The target is an SH3 domain-containing protein from Streblomastix strix, possibly one domain of it: MQTLVELFEVISDYPGKIDDEQYIPVKQGDVDRLIKRDLVYYTVEKGGRKGKVPNGKLKKYEGNKSLSQSQTIS

The starting binder is an antibody Fv: VH: QVQLKESGPGILQPSQTLSLTCSFSGFDLSTGGMGFSWIRQPSGKGLEWLAHINGDDKKSYNPSLKSRLKISKDTSNNQVFLKITSVDTADTATYYCVQMLKFYWGQGTSVTVSS VL: DIVLTQSPGSLAVSLGQRATISCRASESVTDDNTKYLHWYQQKPGQPPKLLIYRGSKRASGIPDRFSGSGSRTDFTLTINPVEADDVATYYCQQTKNMQITFGAGTKLEIK

Backbone model:
Amino acid sequence: MQTLVELFEVISDYPGKIDDEQYIPVKQGDVDRLIKRDLVYYTVEKGGRKGKVPNGKLKKYEGNKSLSQSQTIS
Amino acid sequence: QVQLKESGPGILQPSQTLSLTCSFSGFDLSTGGMGFSWIRQPSGKGLEWLAHINGDDKKSYNPSLKSRLKISKDTSNNQVFLKITSVDTADTATYYCVQMLKFYWGQGTSVTVSS
Amino acid sequence: DIVLTQSPGSLAVSLGQRATISCRASESVTDDNTKYLHWYQQKPGQPPKLLIYRGSKRASGIPDRFSGSGSRTDFTLTINPVEADDVATYYCQQTKNMQITFGAGTKLEIK
């Protein structure tokens, strides 16, 4: 069965948290892979690093729809 | 293992620029979440956070002092810097470098501003 | 910024008794079920020493007579039983977001 790959664009900077590495810094314009949705935070992947970003800093990225169709997880 | 050591001028005069260096080992600044803060404490008084810089070079400053502060880093030499411009006697304090992910504190460096 | 109000400013406690120190935040320091509130002990001439992080977790090497509790805006450091070595000033700190603030401190004395 295939797993959809969703991409999100960062629409404003998020610096992460000073003392918690579960939250990652992201810059406006980054395109990150969605890992998990929660109520207030999404977990995304940026450059191999996973971490939480406030969902208000993210917008669904529609510039590469073919990635969601081509990826299959066995 | 992990070491943090602050260095500074010891004594300087009003209106000068205070330059502080934090030298460290056992950390990798290339990690985006790894960051350092400068915190100061006047003798017999409380703790005051000044600035933070993370591995991605994101910076934050104490809003009441922001116009006088500049934090920076040198990744290749494992150093973090703080500059405070236009010092006066209120800037007399012990200055600490703090690694914020693991809460490691340096021993502090004493700075006295006197005429 | 988030203001932390510690109370009392000082207290005197008999050896073997309980000391309770309060830290109240002007807004919640709890985010995503994590309490970004920490406690330090400081003795004269020394840097602050971490006691409790994230509301209730003891730092390495800290005896279990030090405990932290609370959530959102109201936090408590408890020292029970108080020993002579506990004479110090205690500070709370918040690290929610990219702004760090400290309480004004609480001076603990033995009476």

Numbering runs sequentially along each chain rather than by an antibody scheme. Binder residues are marked VH or VL, and unmarked residues belong to the target. All structures and outcomes here are computed predictions, with no affinity measurements behind them.

The site consists mostly of the loop from Asp13 to Lys27, together with Asp38 and the strand residues Tyr41, Arg49 and Lys52. Initially, both chains contact Ile18 and the acidic pair Asp19 and Asp20, while CDR-L1 meets Lys17, Tyr23, Tyr41 and Lys52. Each variant is built on, and compared with, the best design so far, called the template.

## Variant 1: VH 101

VH p.Leu101Trp replaces a CDR-H3 leucine lying against Asp19, Asp20 and Glu21. Predicted binding is essentially unchanged relative to the template, which is retained. The tryptophan touches Asp19 and Glu21 but not Asp20, and this acidic surface seems to offer little to a larger hydrophobic group.

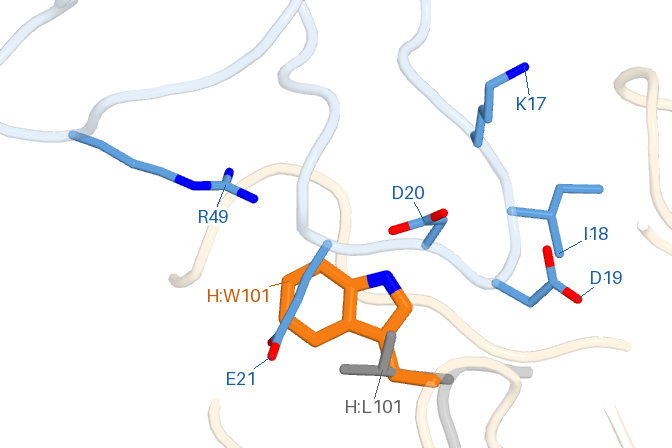
VH p.Leu101Trp near target Lys17 to Glu21 and Arg49, with the old side chain gray, the new one orange and target residues blue. In every panel, a dashed line is a polar contact in that particular model; the text goes by what most predictions agree on, which may be fewer bonds.

## Variant 2: VH 33 and VL 32

VH p.Gly33Ser alters a CDR-H1 glycine that grazes Arg49. VL p.Asp32Tyr replaces a CDR-L1 aspartate that hydrogen-bonds to Tyr23, rests on Tyr41 and forms a salt bridge with Lys52. Should both be adopted, the target is expected to be held more weakly, so the template stands. The serine still only grazes Arg49, while the tyrosine trades the aspartate's interactions for contact with Val40, the likelier source of the loss.

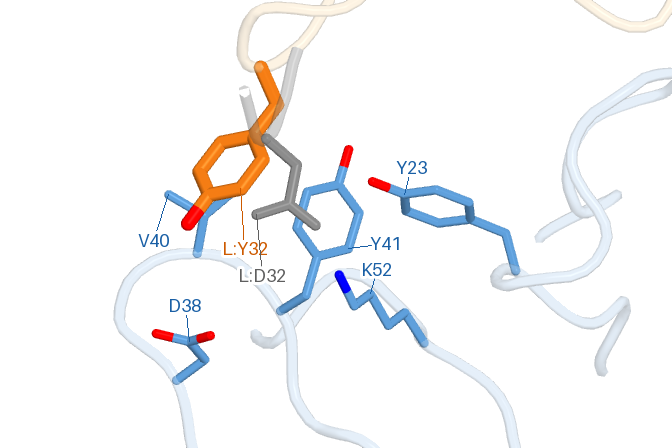
VL p.Asp32Tyr with target Tyr23, Asp38, Val40, Tyr41 and Lys52.

## Variant 3: VL 32 and VL 96

VL p.Asp32Glu lengthens the same partner of Tyr23, Tyr41 and Lys52, and VL p.Lys96Leu changes a CDR-L3 residue without steady target contact. Set against the template, the variant proves superior in predicted binding, and both mutations are carried forward.

The glutamate keeps the hydrogen bond and salt bridge and now also packs against Lys52, despite approaching the like-charged Asp38. The leucine just reaches Lys17. Longer reach at VL 32 or removal of a positive charge near Lys17 could each explain the gain.

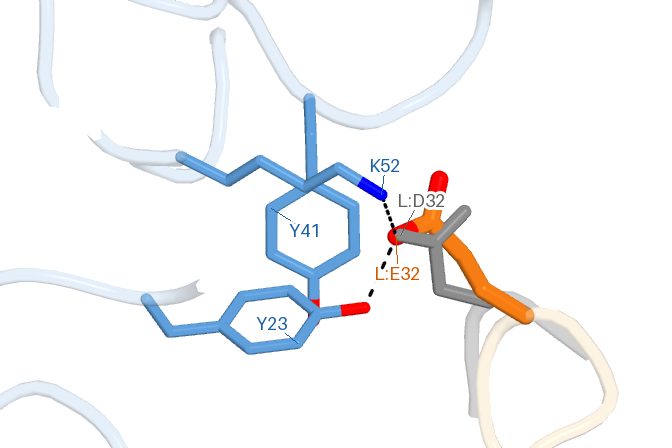
VL p.Asp32Glu with target Tyr23, Tyr41 and Lys52.

## Variant 4: VH 56

VH p.Asp56Ala trims a CDR-H2 aspartate resting on Pro25. The computed result is a gain in binding, and this variant becomes the template. The alanine keeps the Pro25 contact, and VH Lys58 now packs against Pro15. A methyl group probably suits the nonpolar proline ring better than a carboxylate, which is costly to shield from water.

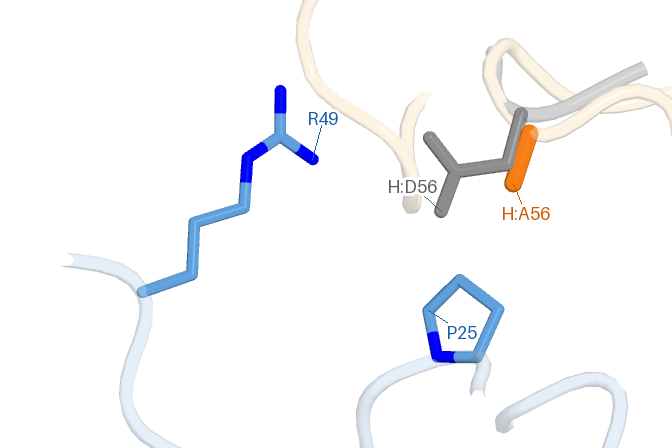
VH p.Asp56Ala with target Pro25 and Arg49.

## Variant 5: VH 58 and VL 95

VH p.Lys58Val removes a CDR-H2 lysine that pairs with Asp13 and touches Pro15. VL p.Thr95Lys replaces a CDR-L3 threonine hydrogen-bonded to Asp19. The prediction is that binding is down, and neither is kept.

The valine touches Pro15 and Pro25 but cannot pair with Asp13. The new lysine forms a salt bridge with Asp19, yet VH Phe103 loses contact with that residue and VH Asn54 loses its hydrogen bond to the Pro15 backbone. The added charge pair apparently fails to offset these losses.

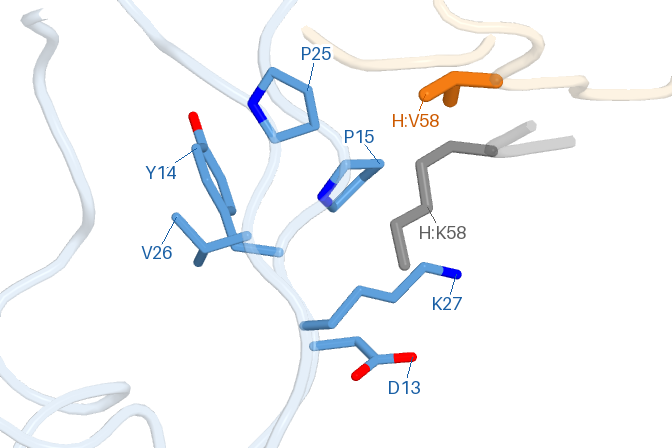
VH p.Lys58Val with target Asp13 to Pro15 and Pro25 to Lys27.

## Variant 6: VH 52 and VL 36

VH p.His52Ile changes a CDR-H2 contact with Ile18. VL p.Tyr36Thr shortens a CDR-L1 tyrosine that lies against Lys17 and hydrogen-bonds to Asp20. Together they are predicted to make the binder far less potent, and the template remains. No reliable binding arrangement emerges, so new contacts cannot be described. Threonine is probably too short to replace the tyrosine, but either mutation could be responsible.

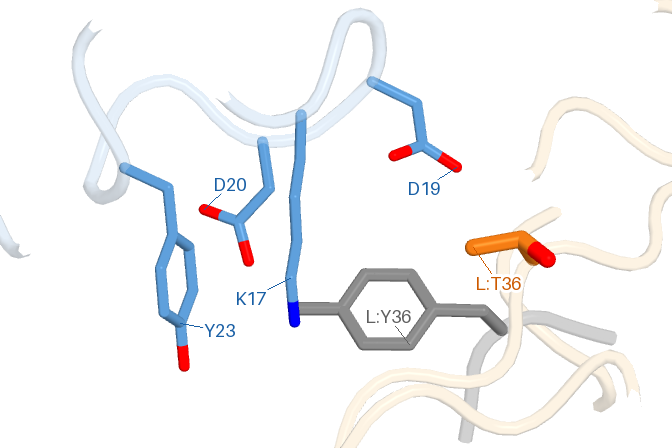
VL p.Tyr36Thr with target Lys17, Asp19, Asp20 and Tyr23.

## Variant 7: VL 31 and VL 54

VL p.Asp31Arg reverses a CDR-L1 charge that pairs with Lys17 and hydrogen-bonds to Tyr41. VL p.Arg54Ile removes a CDR-L2 arginine that engages the Asp19 backbone and forms a salt bridge with Asp20. Modelled binding is greatly weakened, and both are discarded. The complex cannot be modelled with confidence, plausibly because two complementary charges disappear at once and arginine would repel Lys17.

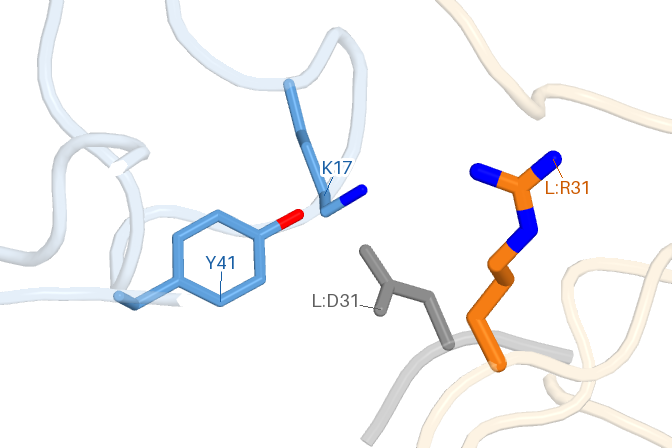
VL p.Asp31Arg, laid onto the earlier design's pose, with target Lys17 and Tyr41.

## Variant 8: VH 101 and VL 36

VH p.Leu101Glu introduces an acid where leucine touches Asp19 and Glu21, while VL p.Tyr36Ile replaces the partner of Lys17 and Asp20. With both adopted, the target would be held far more weakly according to the prediction, so the template is kept.

The binder docks differently, with the glutamate against Val40 and the isoleucine grazing Asp38 and Lys52. Repulsion from the acidic loop and loss of the tyrosine's hydrogen bond may both disfavor the original arrangement.

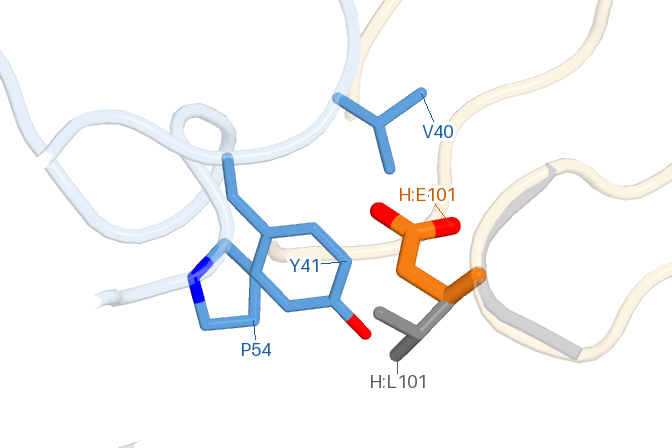
VH p.Leu101Glu, with the old binder laid onto the new pose, beside target Val40, Tyr41 and Pro54.

## Variant 9: VH 32 and VL 31

VH p.Gly32Arg enlarges a CDR-H1 glycine at the fringe of Pro25 and Arg49. VL p.Asp31Leu replaces the acid that engages Lys17 and Tyr41. Against the template, predicted binding is far inferior, and the pair is dropped.

The arginine hydrogen-bonds to the backbones of Glu21 and Lys50 but brings positive charge close to Arg49. The leucine rests on Tyr23 and Tyr41 without the aspartate's polar bonds, and VH Lys58 parts from Asp13. Poorer charge matching likely outweighs the new contacts.

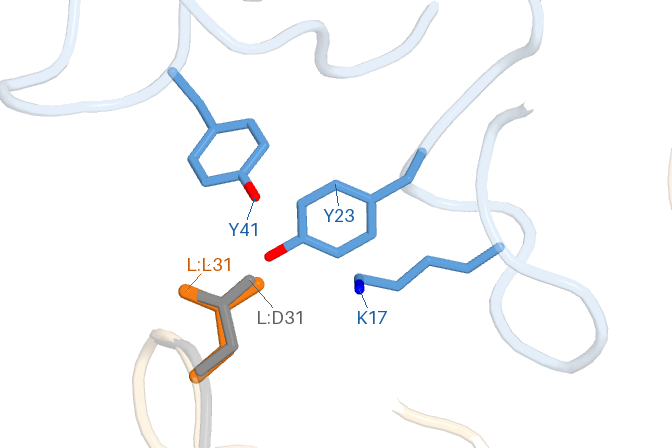
VL p.Asp31Leu with target Lys17, Tyr23 and Tyr41.

## Variant 10: VH 30 and VH 32

VH p.Ser30Val alters a CDR-H1 residue with no lasting target contact, and VH p.Gly32Thr changes the glycine bordering Pro25 and Arg49. The computed result is approximate parity in binding, leaving the template in place. The valine stays out of contact, while the threonine hydrogen-bonds to Arg49. Such a peripheral bond may merely replace one with water.

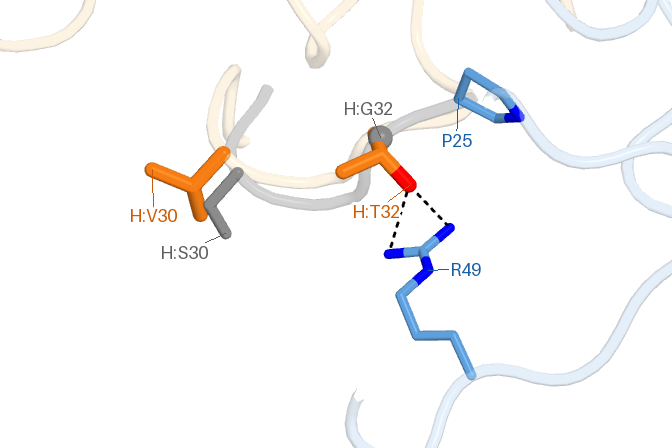
VH p.Gly32Thr and p.Ser30Val with target Pro25 and Arg49.

## Variant 11: VL 98

VL p.Met98Val shortens a CDR-L3 methionine packed against Pro15 and Ile18. Here predicted binding is down, and methionine stays. The valine touches both residues, but VH Asn54 and VH Lys58 lose their contacts with Pro15. The longer, flexible side chain may seat the loop better against CDR-H2.

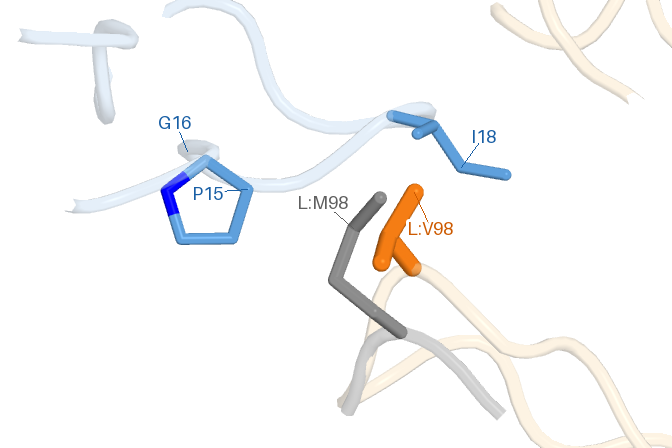
VL p.Met98Val with target Pro15, Gly16 and Ile18.

## Variant 12: VH 33 and VH 58

VH p.Gly33Pro replaces a glycine in slight contact with Ile18, Pro25 and Arg49. VH p.Lys58Phe replaces the lysine that meets Asp13 and Pro15. The pair is predicted to render the binder more potent, and both enter the template.

The phenylalanine gives up the salt bridge but spreads across Asp13, Tyr14, Pro15, Pro25, Val26 and Lys27. The proline packs against Glu21 and Arg49, and VH Met34 settles onto Ile18, Asp19 and Asp20 as VH Leu101 withdraws. Broader packing and a stiffer CDR-H1 may both contribute.

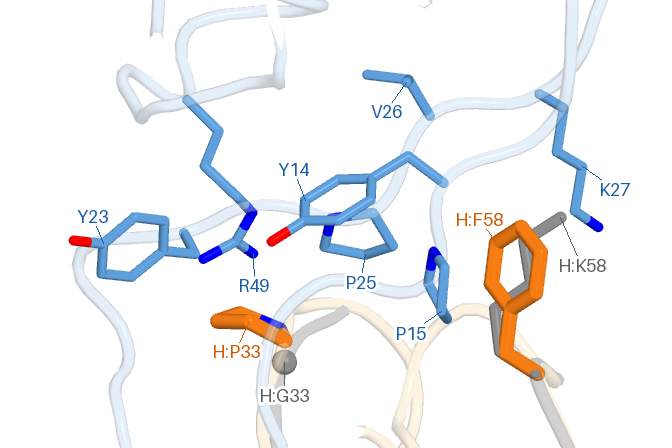
VH p.Lys58Phe and p.Gly33Pro with target Tyr14, Pro15, Tyr23, Pro25 to Lys27 and Arg49.

## Variant 13: VH 58

VH p.Phe58Val alone replaces the ring spanning Asp13 to Pro15 and Pro25 to Lys27. Binding is computed to weaken, and the template is retained. The valine reaches only Pro15, Pro25 and Lys27, and VH Met34 releases Ile18 and Asp19. This single change suggests that the ring's breadth matters beyond hydrophobicity alone.

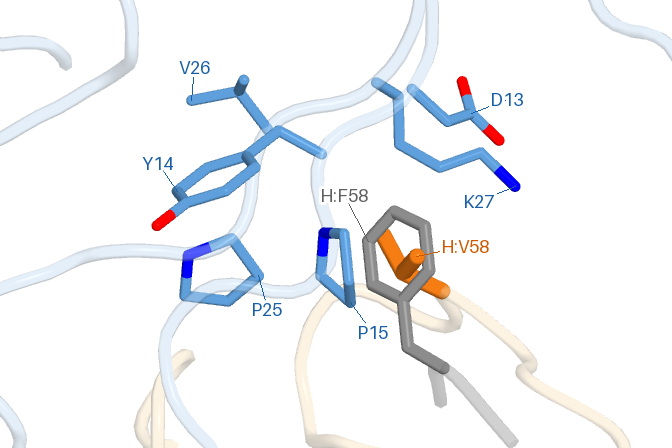
VH p.Phe58Val with target Asp13 to Pro15 and Pro25 to Lys27.

## Variant 14: VH 58 and VL 95

VH p.Phe58Val, at the same patch, is combined with VL p.Thr95Arg, which replaces the hydrogen-bond partner of Asp19. Adopting both is expected to loosen the hold on the target, so neither is kept.

The valine now touches only Pro15. The arginine pairs with Asp19 but lies near the like-charged Lys17, and VH Met34 leaves Ile18, Asp19 and Asp20. Because the valine is unfavorable by itself, the arginine's own effect is uncertain.

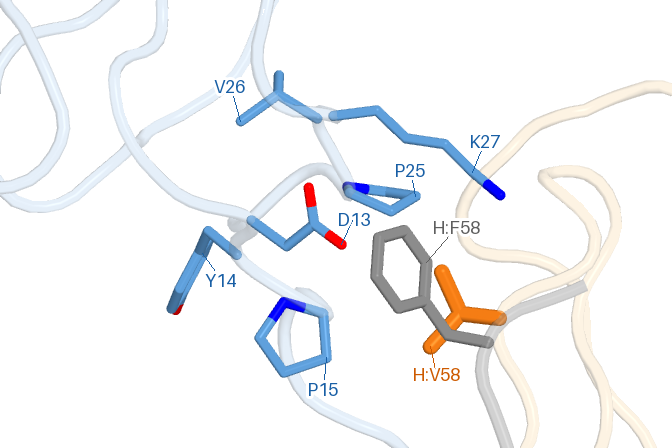
VH p.Phe58Val in this double mutant, with target Asp13 to Pro15 and Pro25 to Lys27.

## Variant 15: VH 58 and VL 36

VH p.Phe58Leu makes the contact with both prolines aliphatic, and VL p.Tyr36Arg replaces the tyrosine beside Lys17 and Asp20. Compared with the template, modelled binding is inferior, and the variant is set aside.

The leucine misses Tyr14 and Val26. The arginine forms salt bridges with Asp19 and Asp20 but also approaches Lys17, and VH Met34 again loses contacts. Reduced packing and local repulsion may cancel the benefit of the new pairs.

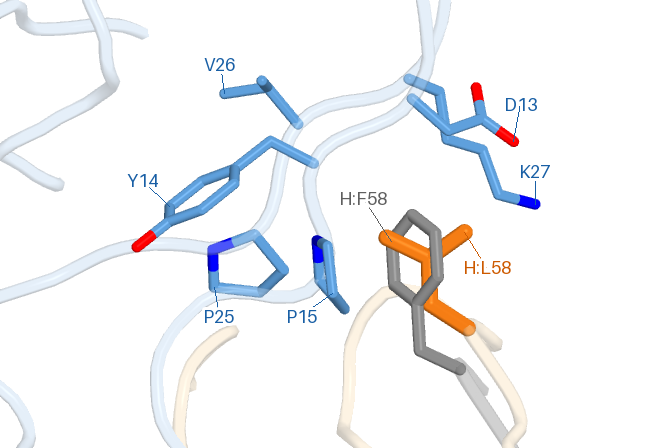
VH p.Phe58Leu with target Asp13 to Pro15 and Pro25 to Lys27.

## Variant 16: VH 58 and VH 101

VH p.Phe58Ala removes the ring from the proline patch, and VH p.Leu101Gly removes a side chain that now only grazes Glu21. The predicted result is a loss of binding strength relative to the template, which stands.

The alanine touches only Pro15, the glycine skims Ile18 and Asp19, and the VH Ala56 backbone loses its hydrogen bond to Lys27. The missing ring is the likelier cause, although glycine could also loosen CDR-H3.

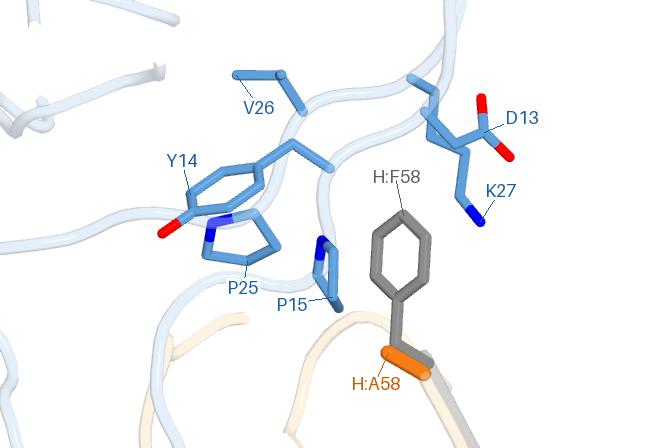
VH p.Phe58Ala with target Asp13 to Pro15 and Pro25 to Lys27.

## The resulting design

The best design is variant 12, carrying VH p.Gly33Pro, p.Asp56Ala and p.Lys58Phe with VL p.Asp32Glu and p.Lys96Leu. Its interface is modelled with confidence, and it is predicted to bind far better than the starting Fv.

Its sequence is: VH: QVQLKESGPGILQPSQTLSLTCSFSGFDLSTGPMGFSWIRQPSGKGLEWLAHINGADFKSYNPSLKSRLKISKDTSNNQVFLKITSVDTADTATYYCVQMLKFYWGQGTSVTVSS VL: DIVLTQSPGSLAVSLGQRATISCRASESVTDENTKYLHWYQQKPGQPPKLLIYRGSKRASGIPDRFSGSGSRTDFTLTINPVEADDVATYYCQQTLNMQITFGAGTKLEIK

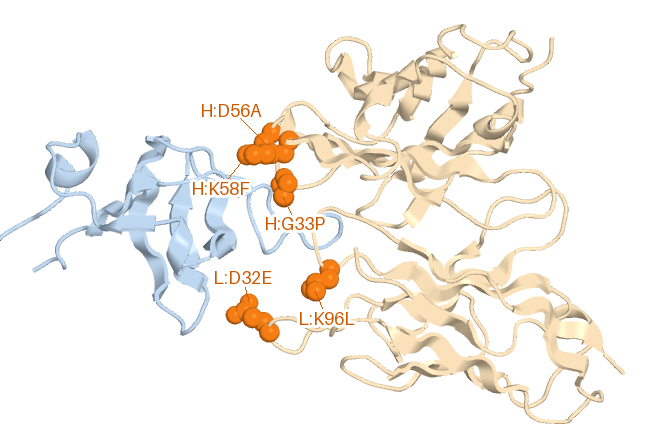
The final complex, with the target pale blue, the binder pale orange and side chains differing from the start as orange spheres.

## What the target favors

The predictions favor nonpolar cover for Pro15 and Pro25, with a broad aromatic ring at VH 58 and a small uncharged residue at VH 56. Around Ile18, they favor methionine over valine at VL 98, alongside VH Met34, VH His52, VH Met100 and VL Ile100. VH Pro33 and VL Leu96 belong to the preferred design, although neither is tested alone.

On the polar side, the models favor acids at VL 31 and VL 32, facing Lys17 and Lys52 and hydrogen-bonding to Tyr41 and Tyr23. Asp19 and Asp20 are served by VL Tyr36, VL His38, VL Arg54 and VL Thr95. Much of this evidence comes from paired mutations, so it supports the network more firmly than any single member.

The predictions discourage shrinking VH 58, replacing VL Tyr36, placing an acid beside Asp19 and Glu21, and adding positive charge near Lys17 or Arg49, even where new salt bridges or hydrogen bonds form. Extra bulk at VH 101 or a peripheral hydrogen bond to Arg49 brings little expected benefit.